A phenylalanine, set beside a proline in a surface loop, stands out as the only aromatic residue in the site examined here on the archaeal large ribosomal subunit protein eL30. The binder is an antibody Fv. All structures and binding outcomes described are computed predictions, not measurements.

Target sequence: MDIDRGIRVAVDTGNVILGSKRTIQSLKLGKGKLVVMASNIPEDLKEDIEYYAKLSEIPVYTHEGTSVELGSVCGKPFTVGALLIQDPGDSTILEMVG

Starting Fv: VH: QVQLVQSGAEVKKPGASVKVSCKASGYTFDKYAINWVRQATGQGLEWMGWIKPGNGEAGYAQKFQGRVTMTRNTSISTAYMELSSLRSEDTAVYYCARQAEWYISLFLDYWGQGTTVTVSS VL: QSVLTQPPSVSAAPGQKVTISCSGSSSNIGNMGVSWYQQLPGTAPKLLIYDNNKRASGIPDRFSGSKSGTSATLGITGLQTGDEADYYCGTWDFLLEGYTVFGGGTKLTVL

Computed backbone of the complex, before any changes:
């Protein structure tokens, strides 16, 4: 539960971009501290995320759950394919995943 | 028995606003998101947004951002959708629908009967 | 302009079998669960199938769903005149953030 709680606290208290498209757009600008991806993200989106995150030296963590489960972790009634933590707020998530 | 009962038909002029209600019964109102979907005559389904009744958080389709507001009154288990600056293209049947358990799947398991909104000059 | 493509109409005689297709992509059907909705004339949509192949409560087993790759199929056997309706597939799309995606709908006519 530590990783999931870390994500939820970041969403509730920090600045987190939710969604694959918005995550990729922000990564292109070199913004962000950590990407979290759902396990069922399409391969072409995964490749884009990994490419742009690497250019800015932003770590990428693949969540074991699907986009439905990741949406639930974020406390949202919609699926989340990927998210970008810009400010973890009160969360220790950046220290948990490294 | 889960039931969503919507307010009656509305006739509006361009530029006006409409507020449609959706009264829920037969389940714990606060546990399930309410989605709003509209359907113009002879057309398909168009998703408008959702509201979490427990805390009032809502999210809107980009097309409606700035013109739609979704609210609720938990004491009477009722959700509301208000659409402003109405145009003839907003003529449609407006549905509320309950989102099934959001932790498992994202589908709409119970629908209101629909509210016809006609925008005419 | 739906990202999910359905045939506009299908028809079959009472007692027969019909299938309705829903074509998408890896960003939706390929990686997300598919739902199916029935809309009888003049009524609200009603959930038939969720998570590709699970029937909603009260839906008879002559309604079935399946998915292969980026395409989903609704099957209806033992057609009845009361099955005459519009049928919509629905899912979520990784690129169209923020909402459920519906197919354009298929009108089923029972001769």
């Amino acid at each position: 539960m530590d990783i999931d709680r870390g994500i939820r606290v970041a969403v509730d208290t920090g600045n987190v971009i939710l969604g694959s498209k918005r995550t990729i757009q922000s990564l292109k600008l070199g913004k962000g501290k950590l990407v979290v991806m759902a396990s069922n993200i399409p391969e072409d989106l995964k490749e884009d995320i990994e490419y742009y995150a690497k250019l800015s030296e932003i770590p990428v963590y693949t969540h074991e759950g699907t986009s439905v489960e990741l949406g639930s972790v974020c406390g949202k009634p919609f699926t989340v394919g990927a998210l970008l933590i810009q400010d973890p707020g009160d969360s220790t998530i950046l220290e948990m995943v490294g | 028995q889960v039931q969503l009962v919507q307010s009656g038909a509305e006739v509006k002029k361009p530029g006006a606003s409409v507020k449609v209600s959706c009264k829920a019964s037969g389940y714990t109102f606060d546990k399930y998101a309410i989605n709003w979907v509209r359907q113009a005559t002879g057309q398909g389904l168009e998703w408008m947004g959702w509201i979490k009744p427990g805390n009032g958080e809502a999210g809107y389709a980009q097309k409606f951002q700035g013109r739609v507001t979704m609210t609720r009154n938990t004491s009477i288990s009722t959700a509301y959708m208000e659409l402003s600056s109405l145009r003839s293209e907003d003529t449609a049947v407006y549905y509320c629908a309950r989102q099934a358990e959001w932790y498992i799947s994202l589908f709409l398991d119970y629908w209101g009967q629909g509210t016809t909104v006609t925008v005419s000059s | 302009q739906s990202v999910l493509t359905q045939p506009p109409s299908v028809s079959a005689a009472p007692g027969q079998k019909v299938t309705i297709s829903c074509s998408g992509s890896s960003s939706n059907i390929g990686n997300m669960g598919v739902s199916w909705y029935q809309q009888l004339p003049g009524t609200a949509p009603k959930l038939l199938i969720y998570d590709n192949n699970k029937r909603a409560s009260g839906i008879p087993d002559r309604f079935s769903g399946s998915k292969s790759g980026t395409s989903a199929t609704l099957g209806i056997t033992g057609l009845q005149t009361g099955d005459e309706a519009d049928y919509y597939c629905g899912t979520w799309d990784f690129l169209l953030e923020g909402y459920t995606v519906f197919g354009g709908g298929t009108k089923l006519t029972v001769l």

Numbering runs sequentially along each chain and follows no antibody scheme. Binder residues are marked VH or VL, and unmarked residues belong to the target. Each design is built on, and compared with, the best one so far, called the incumbent.

Design 1 makes the change VH Y103R in CDR-H3, and the predicted effect is positive. The starting Fv cannot be placed on the target with confidence, whereas the new arginine lies at the fringe of T66 and V68. A long, flexible cation may suit this partly acidic surface better than a phenol ring, although such faint contacts do not explain the gain. Design 1 becomes the incumbent.

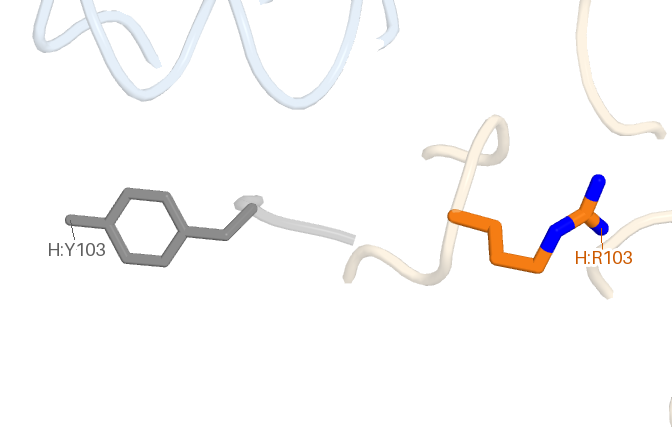
VH Y103R is shown with the old binder laid onto the new pose, the old side chain gray and the new one orange; target residues, blue in other close-ups, are too distant to be drawn. These views use one predicted model apiece and draw its polar contacts as dashes; a bond that most other predictions lack is treated as absent in the text.

In design 2, VH I104L has a positive predicted effect. Isoleucine at this CDR-H3 position rests against T66, and leucine keeps that contact while also reaching N40 in another target loop. The two side chains are isomers, so shape is the likely cause: moving the branch away from the backbone may let the tip settle more easily against the target. The leucine is carried forward.

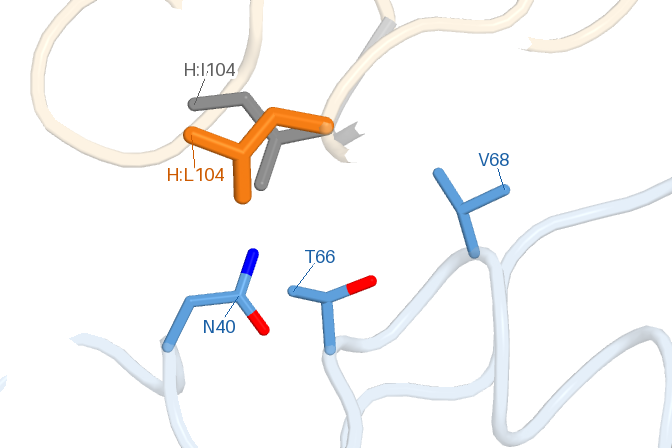
VH I104L is shown with target N40, T66 and V68.

Design 3 alters the same position with VH L104V, and the predicted effect is negative. Valine gives up the leucine's packing against N40 and T66 and only grazes V68. It is shorter and, like isoleucine, branches at the β-carbon, which suggests that this position prefers more reach and less bulk next to the backbone. The incumbent stands.

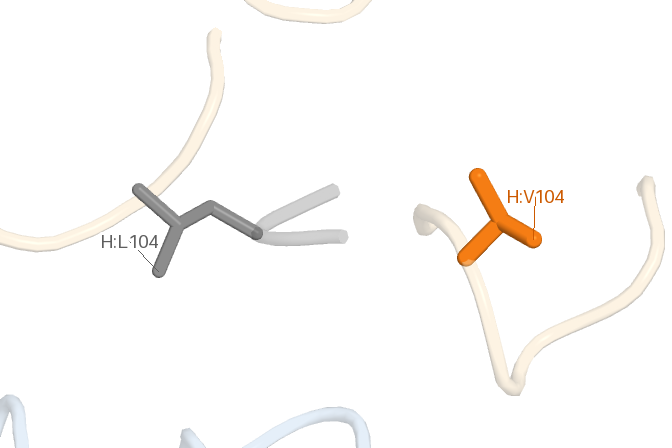
VH L104V is shown with the old binder superposed on the new pose and no target residue near enough to draw.

For design 4, VL E97R in CDR-L3, the predicted effect is strongly negative. The glutamate lies against G19 and hydrogen bonds to both the backbone and the side chain of S20; with arginine, the Fv has no reliable placement. S20 begins a helix, where exposed backbone amides commonly welcome a carboxylate. Arginine reverses the charge and offers donors in place of acceptors, which probably removes an anchor. The glutamate stays.

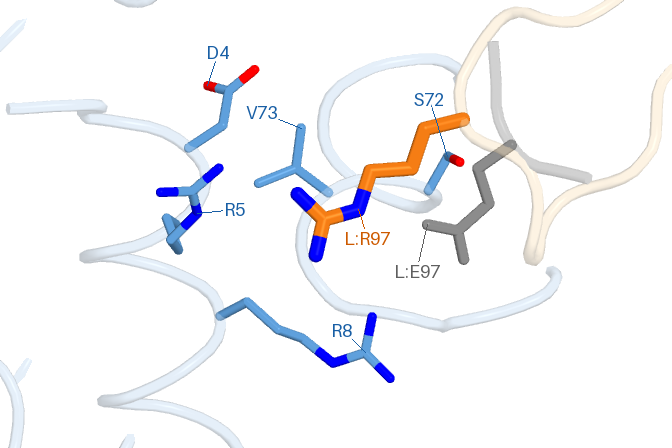
VL E97R is shown with the old binder laid onto the new pose, alongside target D4, R5, R8, S72 and V73.

Design 5 carries VL N31S in CDR-L1, with a negative predicted effect. Both asparagine and serine hydrogen bond to N40 through their own backbone, and both sit against P42. The smaller serine may cover the proline less fully, but the contacts are alike and do not account for the result. The asparagine is retained.

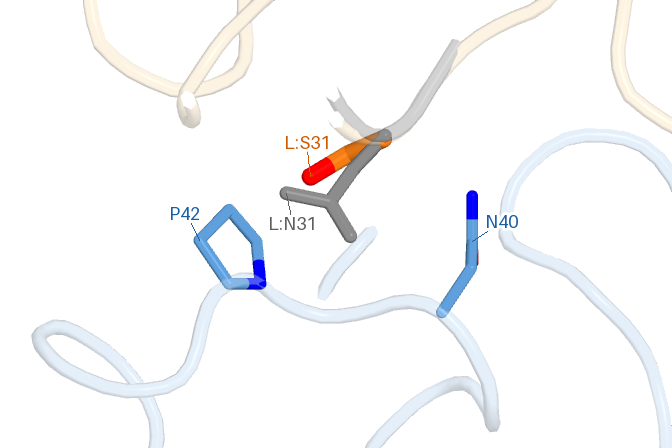
VL N31S appears beside target N40 and P42.

Design 6 combines VH L104D + L106V, and the predicted effect is strongly negative. In the incumbent, VH L104 meets N40 and T66, while VH L106 lies across V68, F78 and T79, linking a target helix to the phenylalanine loop. The variant yields no dependable binding geometry. A short carboxylate is costly to strip of water, and valine may be too short to span the largely nonpolar patch, but the two effects cannot be separated. Neither change is kept.

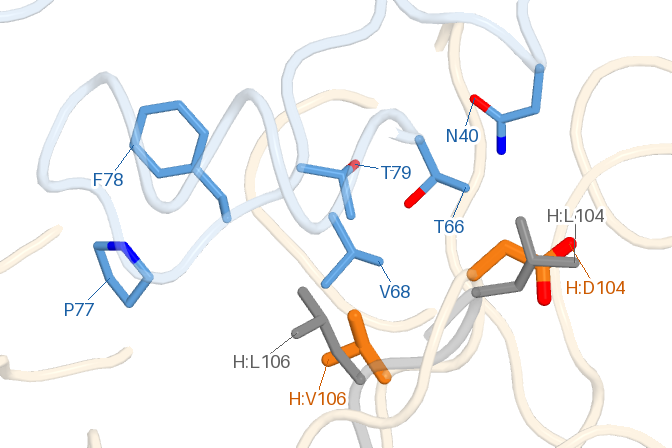
VH L104D + L106V is shown with target N40, T66, V68, P77, F78 and T79.

With VH W102T in CDR-H3, design 7 has a strongly positive predicted effect. The tryptophan makes no consistent contact with the target, and the threonine merely brushes V68. The larger differences lie next door, where VH R103 now packs against E69 and VH L104 lets go of N40. Removing a bulky, unengaged ring plausibly allows the loop to sit differently and bring the arginine to an acidic partner. This design becomes the incumbent.

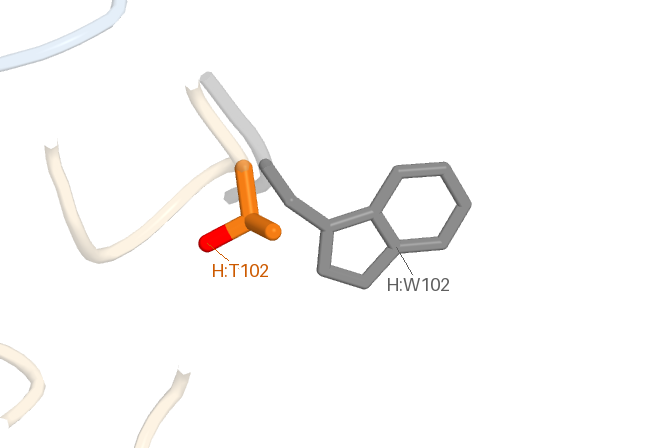
VH W102T is shown in close-up, with no target residue within drawing distance.

Design 8 pairs VL W92L + F94L in CDR-L3, and the predicted effect is negative. VL W92 contacts F78 and T79, of which its replacement keeps only T79. VL F94 fills a pocket lined by N40, I41, P42, L45, S67 and G81, whereas leucine there reaches only P42. An underfilled pocket is a reasonable explanation, though neither change is tested alone. The incumbent is unchanged.

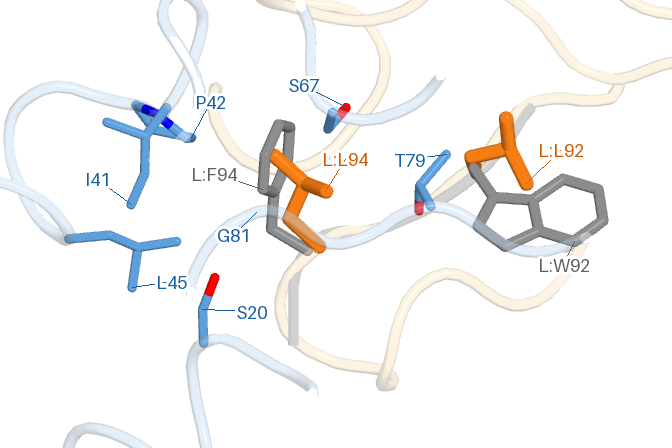
VL W92L + F94L is shown among target S20, I41, P42, L45, S67, T79 and G81.

Design 9 joins VH Q99F + VL W92N, for a positive predicted effect. In CDR-H3, the glutamine's hydrogen bond to the P77 backbone gives way to phenylalanine packing against P77, and aromatic rings generally pair well with proline. In CDR-L3, asparagine holds the T79 contact and loses F78. Credit cannot be assigned to either change, but the tryptophan at VL 92 appears dispensable in this setting, which points tentatively to VL F94L as the problem in design 8. Both changes in design 9 are carried forward.

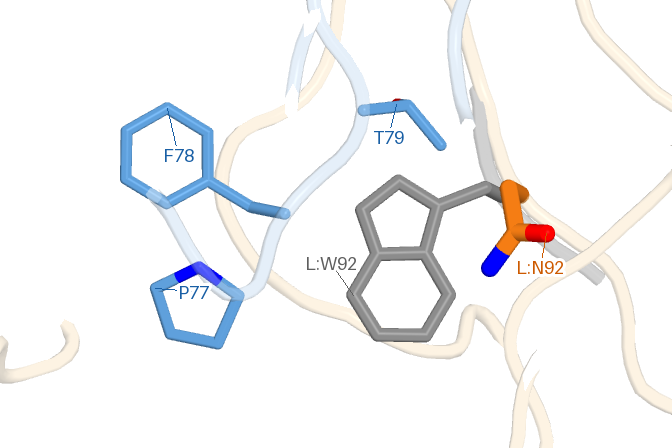
VL W92N is shown with target P77, F78 and T79.

In design 10, the changes are VH W50M + VL D93L + VL Y99W, and the predicted effect is strongly negative. Beforehand, VH W50 in CDR-H2 covers P77 and F78, VL Y99 in CDR-L3 also meets F78, and VL D93 lightly touches T79. Afterward, the complex cannot be modelled with confidence. Altering two aromatic neighbours of F78 at once may spoil the fit around it, and losing the aspartate could disturb CDR-L3 itself. The individual roles are unresolved, and all three changes are dropped.

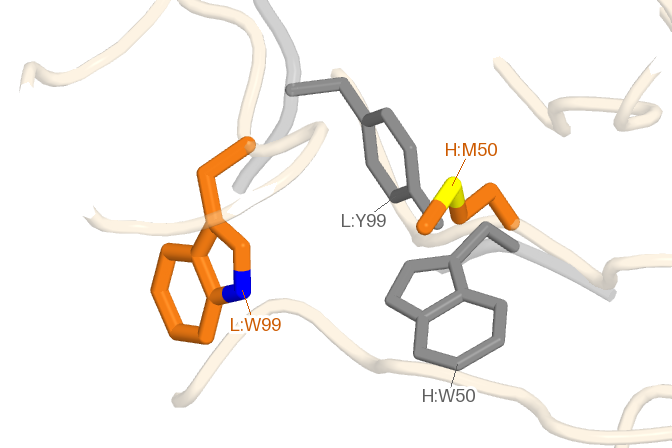
VH W50M + VL Y99W is shown with the old binder overlaid on the new pose and no target residue close enough to include.

Design 11 introduces VL F94Y, whose predicted effect is strongly negative. Tyrosine still contacts N40, P42, S67 and G81, and it adds hydrogen bonds to S67 and to the backbone and side chain of N40. However, it loses the phenylalanine's packing with I41 and L45, and VH L106 separates from T79. Satisfying the hydroxyl seems to draw the ring away from the hydrophobic part of the pocket, at a cost the new hydrogen bonds do not repay. The phenylalanine remains.

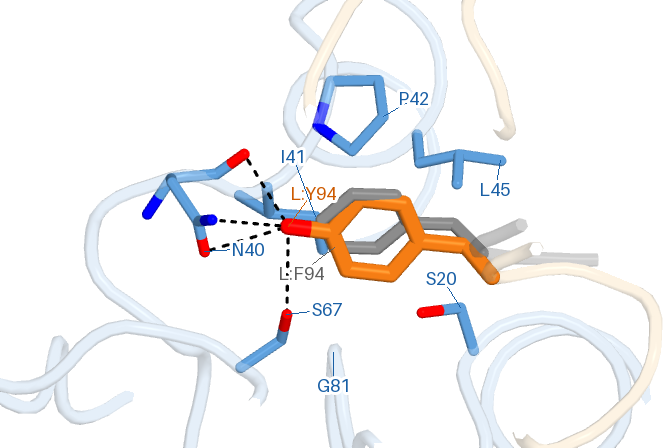
VL F94Y is shown with target S20, N40, I41, P42, L45, S67 and G81.

For VH R103D, design 12, the predicted effect is negative. The incumbent's arginine packs along T66 and E69 and forms a salt bridge with E69. Aspartate preserves the hydrogen bond from the binder backbone to T66, but it loses the packing there and places a negative charge against E69. Exchanging attraction for repulsion is the likely cause, consistent with arginine also outranking uncharged tyrosine. The arginine is kept.

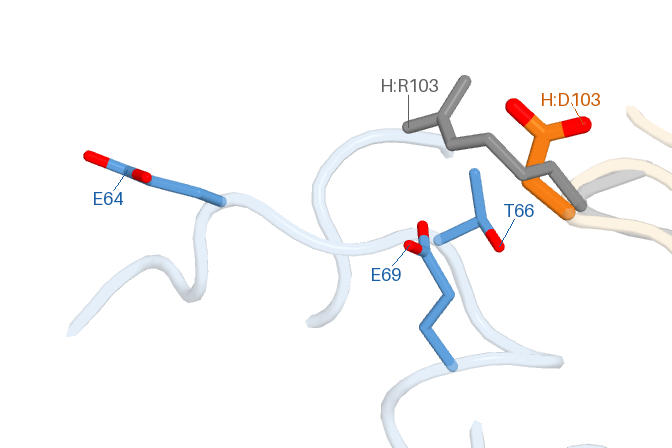
VH R103D appears with target E64, T66 and E69.

Design 13 makes three changes in CDR-H3, VH F99L + L104F + S105D, and the predicted effect is positive. Leucine at VH 99 maintains the packing against P77, so that contact does not require an aromatic ring. At VH 104, a leucine that by now only skims V68 becomes a phenylalanine resting on T66. VH 105 stays at the margin of V68 as either serine or aspartate. VH R103 also gains a hydrogen bond to the E64 backbone. The loop may be better seated as a whole, with no single change shown to be responsible, and all three pass into the incumbent.

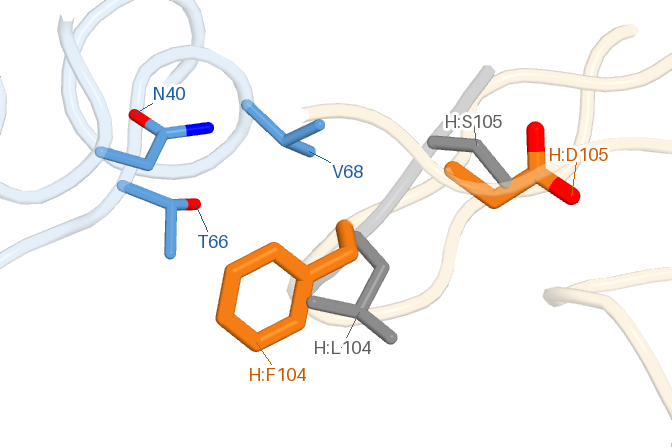
VH L104F + S105D is shown with target N40, T66 and V68.

Design 14 carries VH W50Y, and the predicted effect is neutral. Tyrosine lies against P77 and F78 just as tryptophan does, which suggests that either aromatic face can cover this part of the target loop. The incumbent keeps its tryptophan.

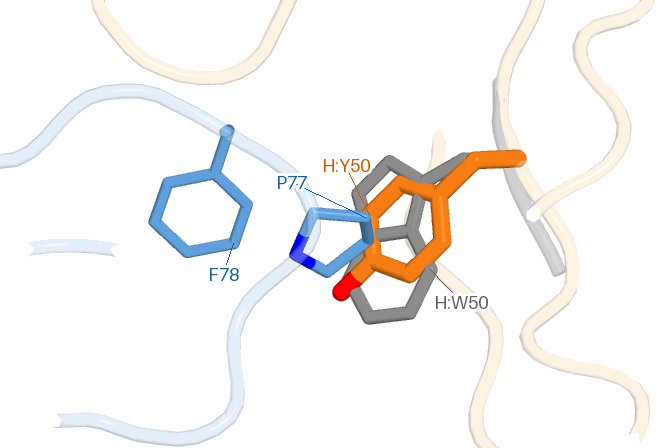
VH W50Y is shown beside target P77 and F78.

In design 15, VL G98D in CDR-L3 has an essentially neutral predicted effect. Glycine and aspartate each make only glancing contact with F78. The position appears peripheral enough to take a charged side chain without clear benefit or penalty. The change is not carried forward.

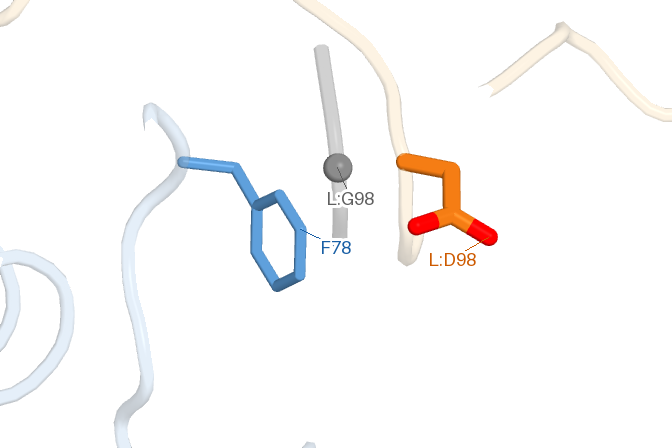
VL G98D is shown with target F78.

Design 16 makes the change VH F104K, and the predicted effect is neutral. Lysine packs against T66 as phenylalanine does, presumably through its methylene chain. Together with leucine's advantage over isoleucine and valine, this suggests that reach and the absence of a β-branch matter more here than aromaticity. The incumbent stands.

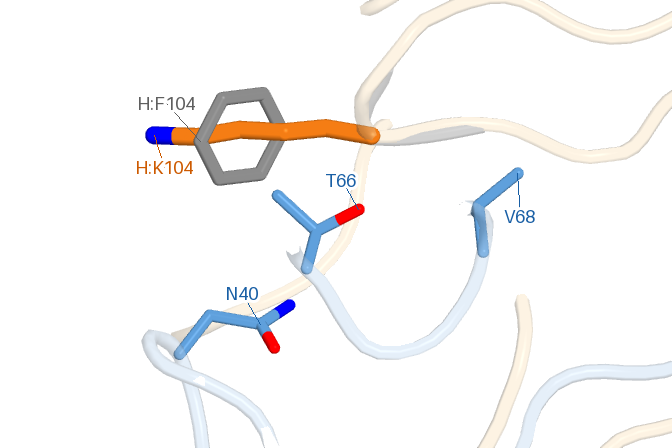
VH F104K appears with target N40, T66 and V68.

Design 13 is the best of the series. It ranks far above the starting Fv in predicted binding, and its interface is modelled with confidence. It differs from the start by VH Q99L + W102T + Y103R + I104F + S105D and VL W92N.

Its sequence: VH: QVQLVQSGAEVKKPGASVKVSCKASGYTFDKYAINWVRQATGQGLEWMGWIKPGNGEAGYAQKFQGRVTMTRNTSISTAYMELSSLRSEDTAVYYCARLAETRFDLFLDYWGQGTTVTVSS VL: QSVLTQPPSVSAAPGQKVTISCSGSSSNIGNMGVSWYQQLPGTAPKLLIYDNNKRASGIPDRFSGSKSGTSATLGITGLQTGDEADYYCGTNDFLLEGYTVFGGGTKLTVL

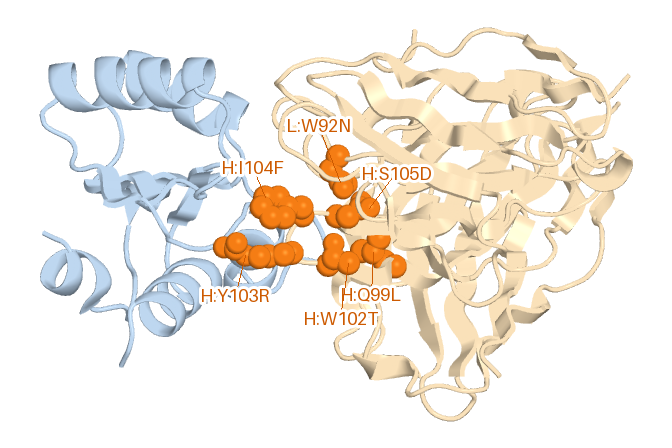
The whole final complex is shown with the target pale blue, the binder pale orange and the side chains that differ from the start as orange spheres.

The predictions favor a binder that surrounds target P77 and F78 with nonpolar surface: an aromatic ring at VH 50, a hydrophobic side chain at VH 99, and leucine at VH 106 reaching across to V68. VH A33 and VH K52 also lie against P77, VL N92 meets T79, and VH E57 forms a salt bridge with K76. In the pocket containing I41, P42 and L45, they favor phenylalanine at VL 94, with VL L95 and VL N31 packing nearby. The preferred polar anchors are glutamate at VL 97, facing S20, and arginine at VH 103, facing E69. Around that arginine, they favor threonine over tryptophan at VH 102 and a long side chain without a β-branch at VH 104.

The predictions weigh against reversing the charge at VL 97 or VH 103, adding a hydroxyl to the ring at VL 94, and shortening VL 31 to serine or VH 104 to valine. Trimming VL F94 or VH L106, or removing the ring at VH 50, also looks unfavorable, although that evidence comes only from combined changes. There is more freedom at VL 98, between tryptophan and tyrosine at VH 50, and between phenylalanine and lysine at VH 104.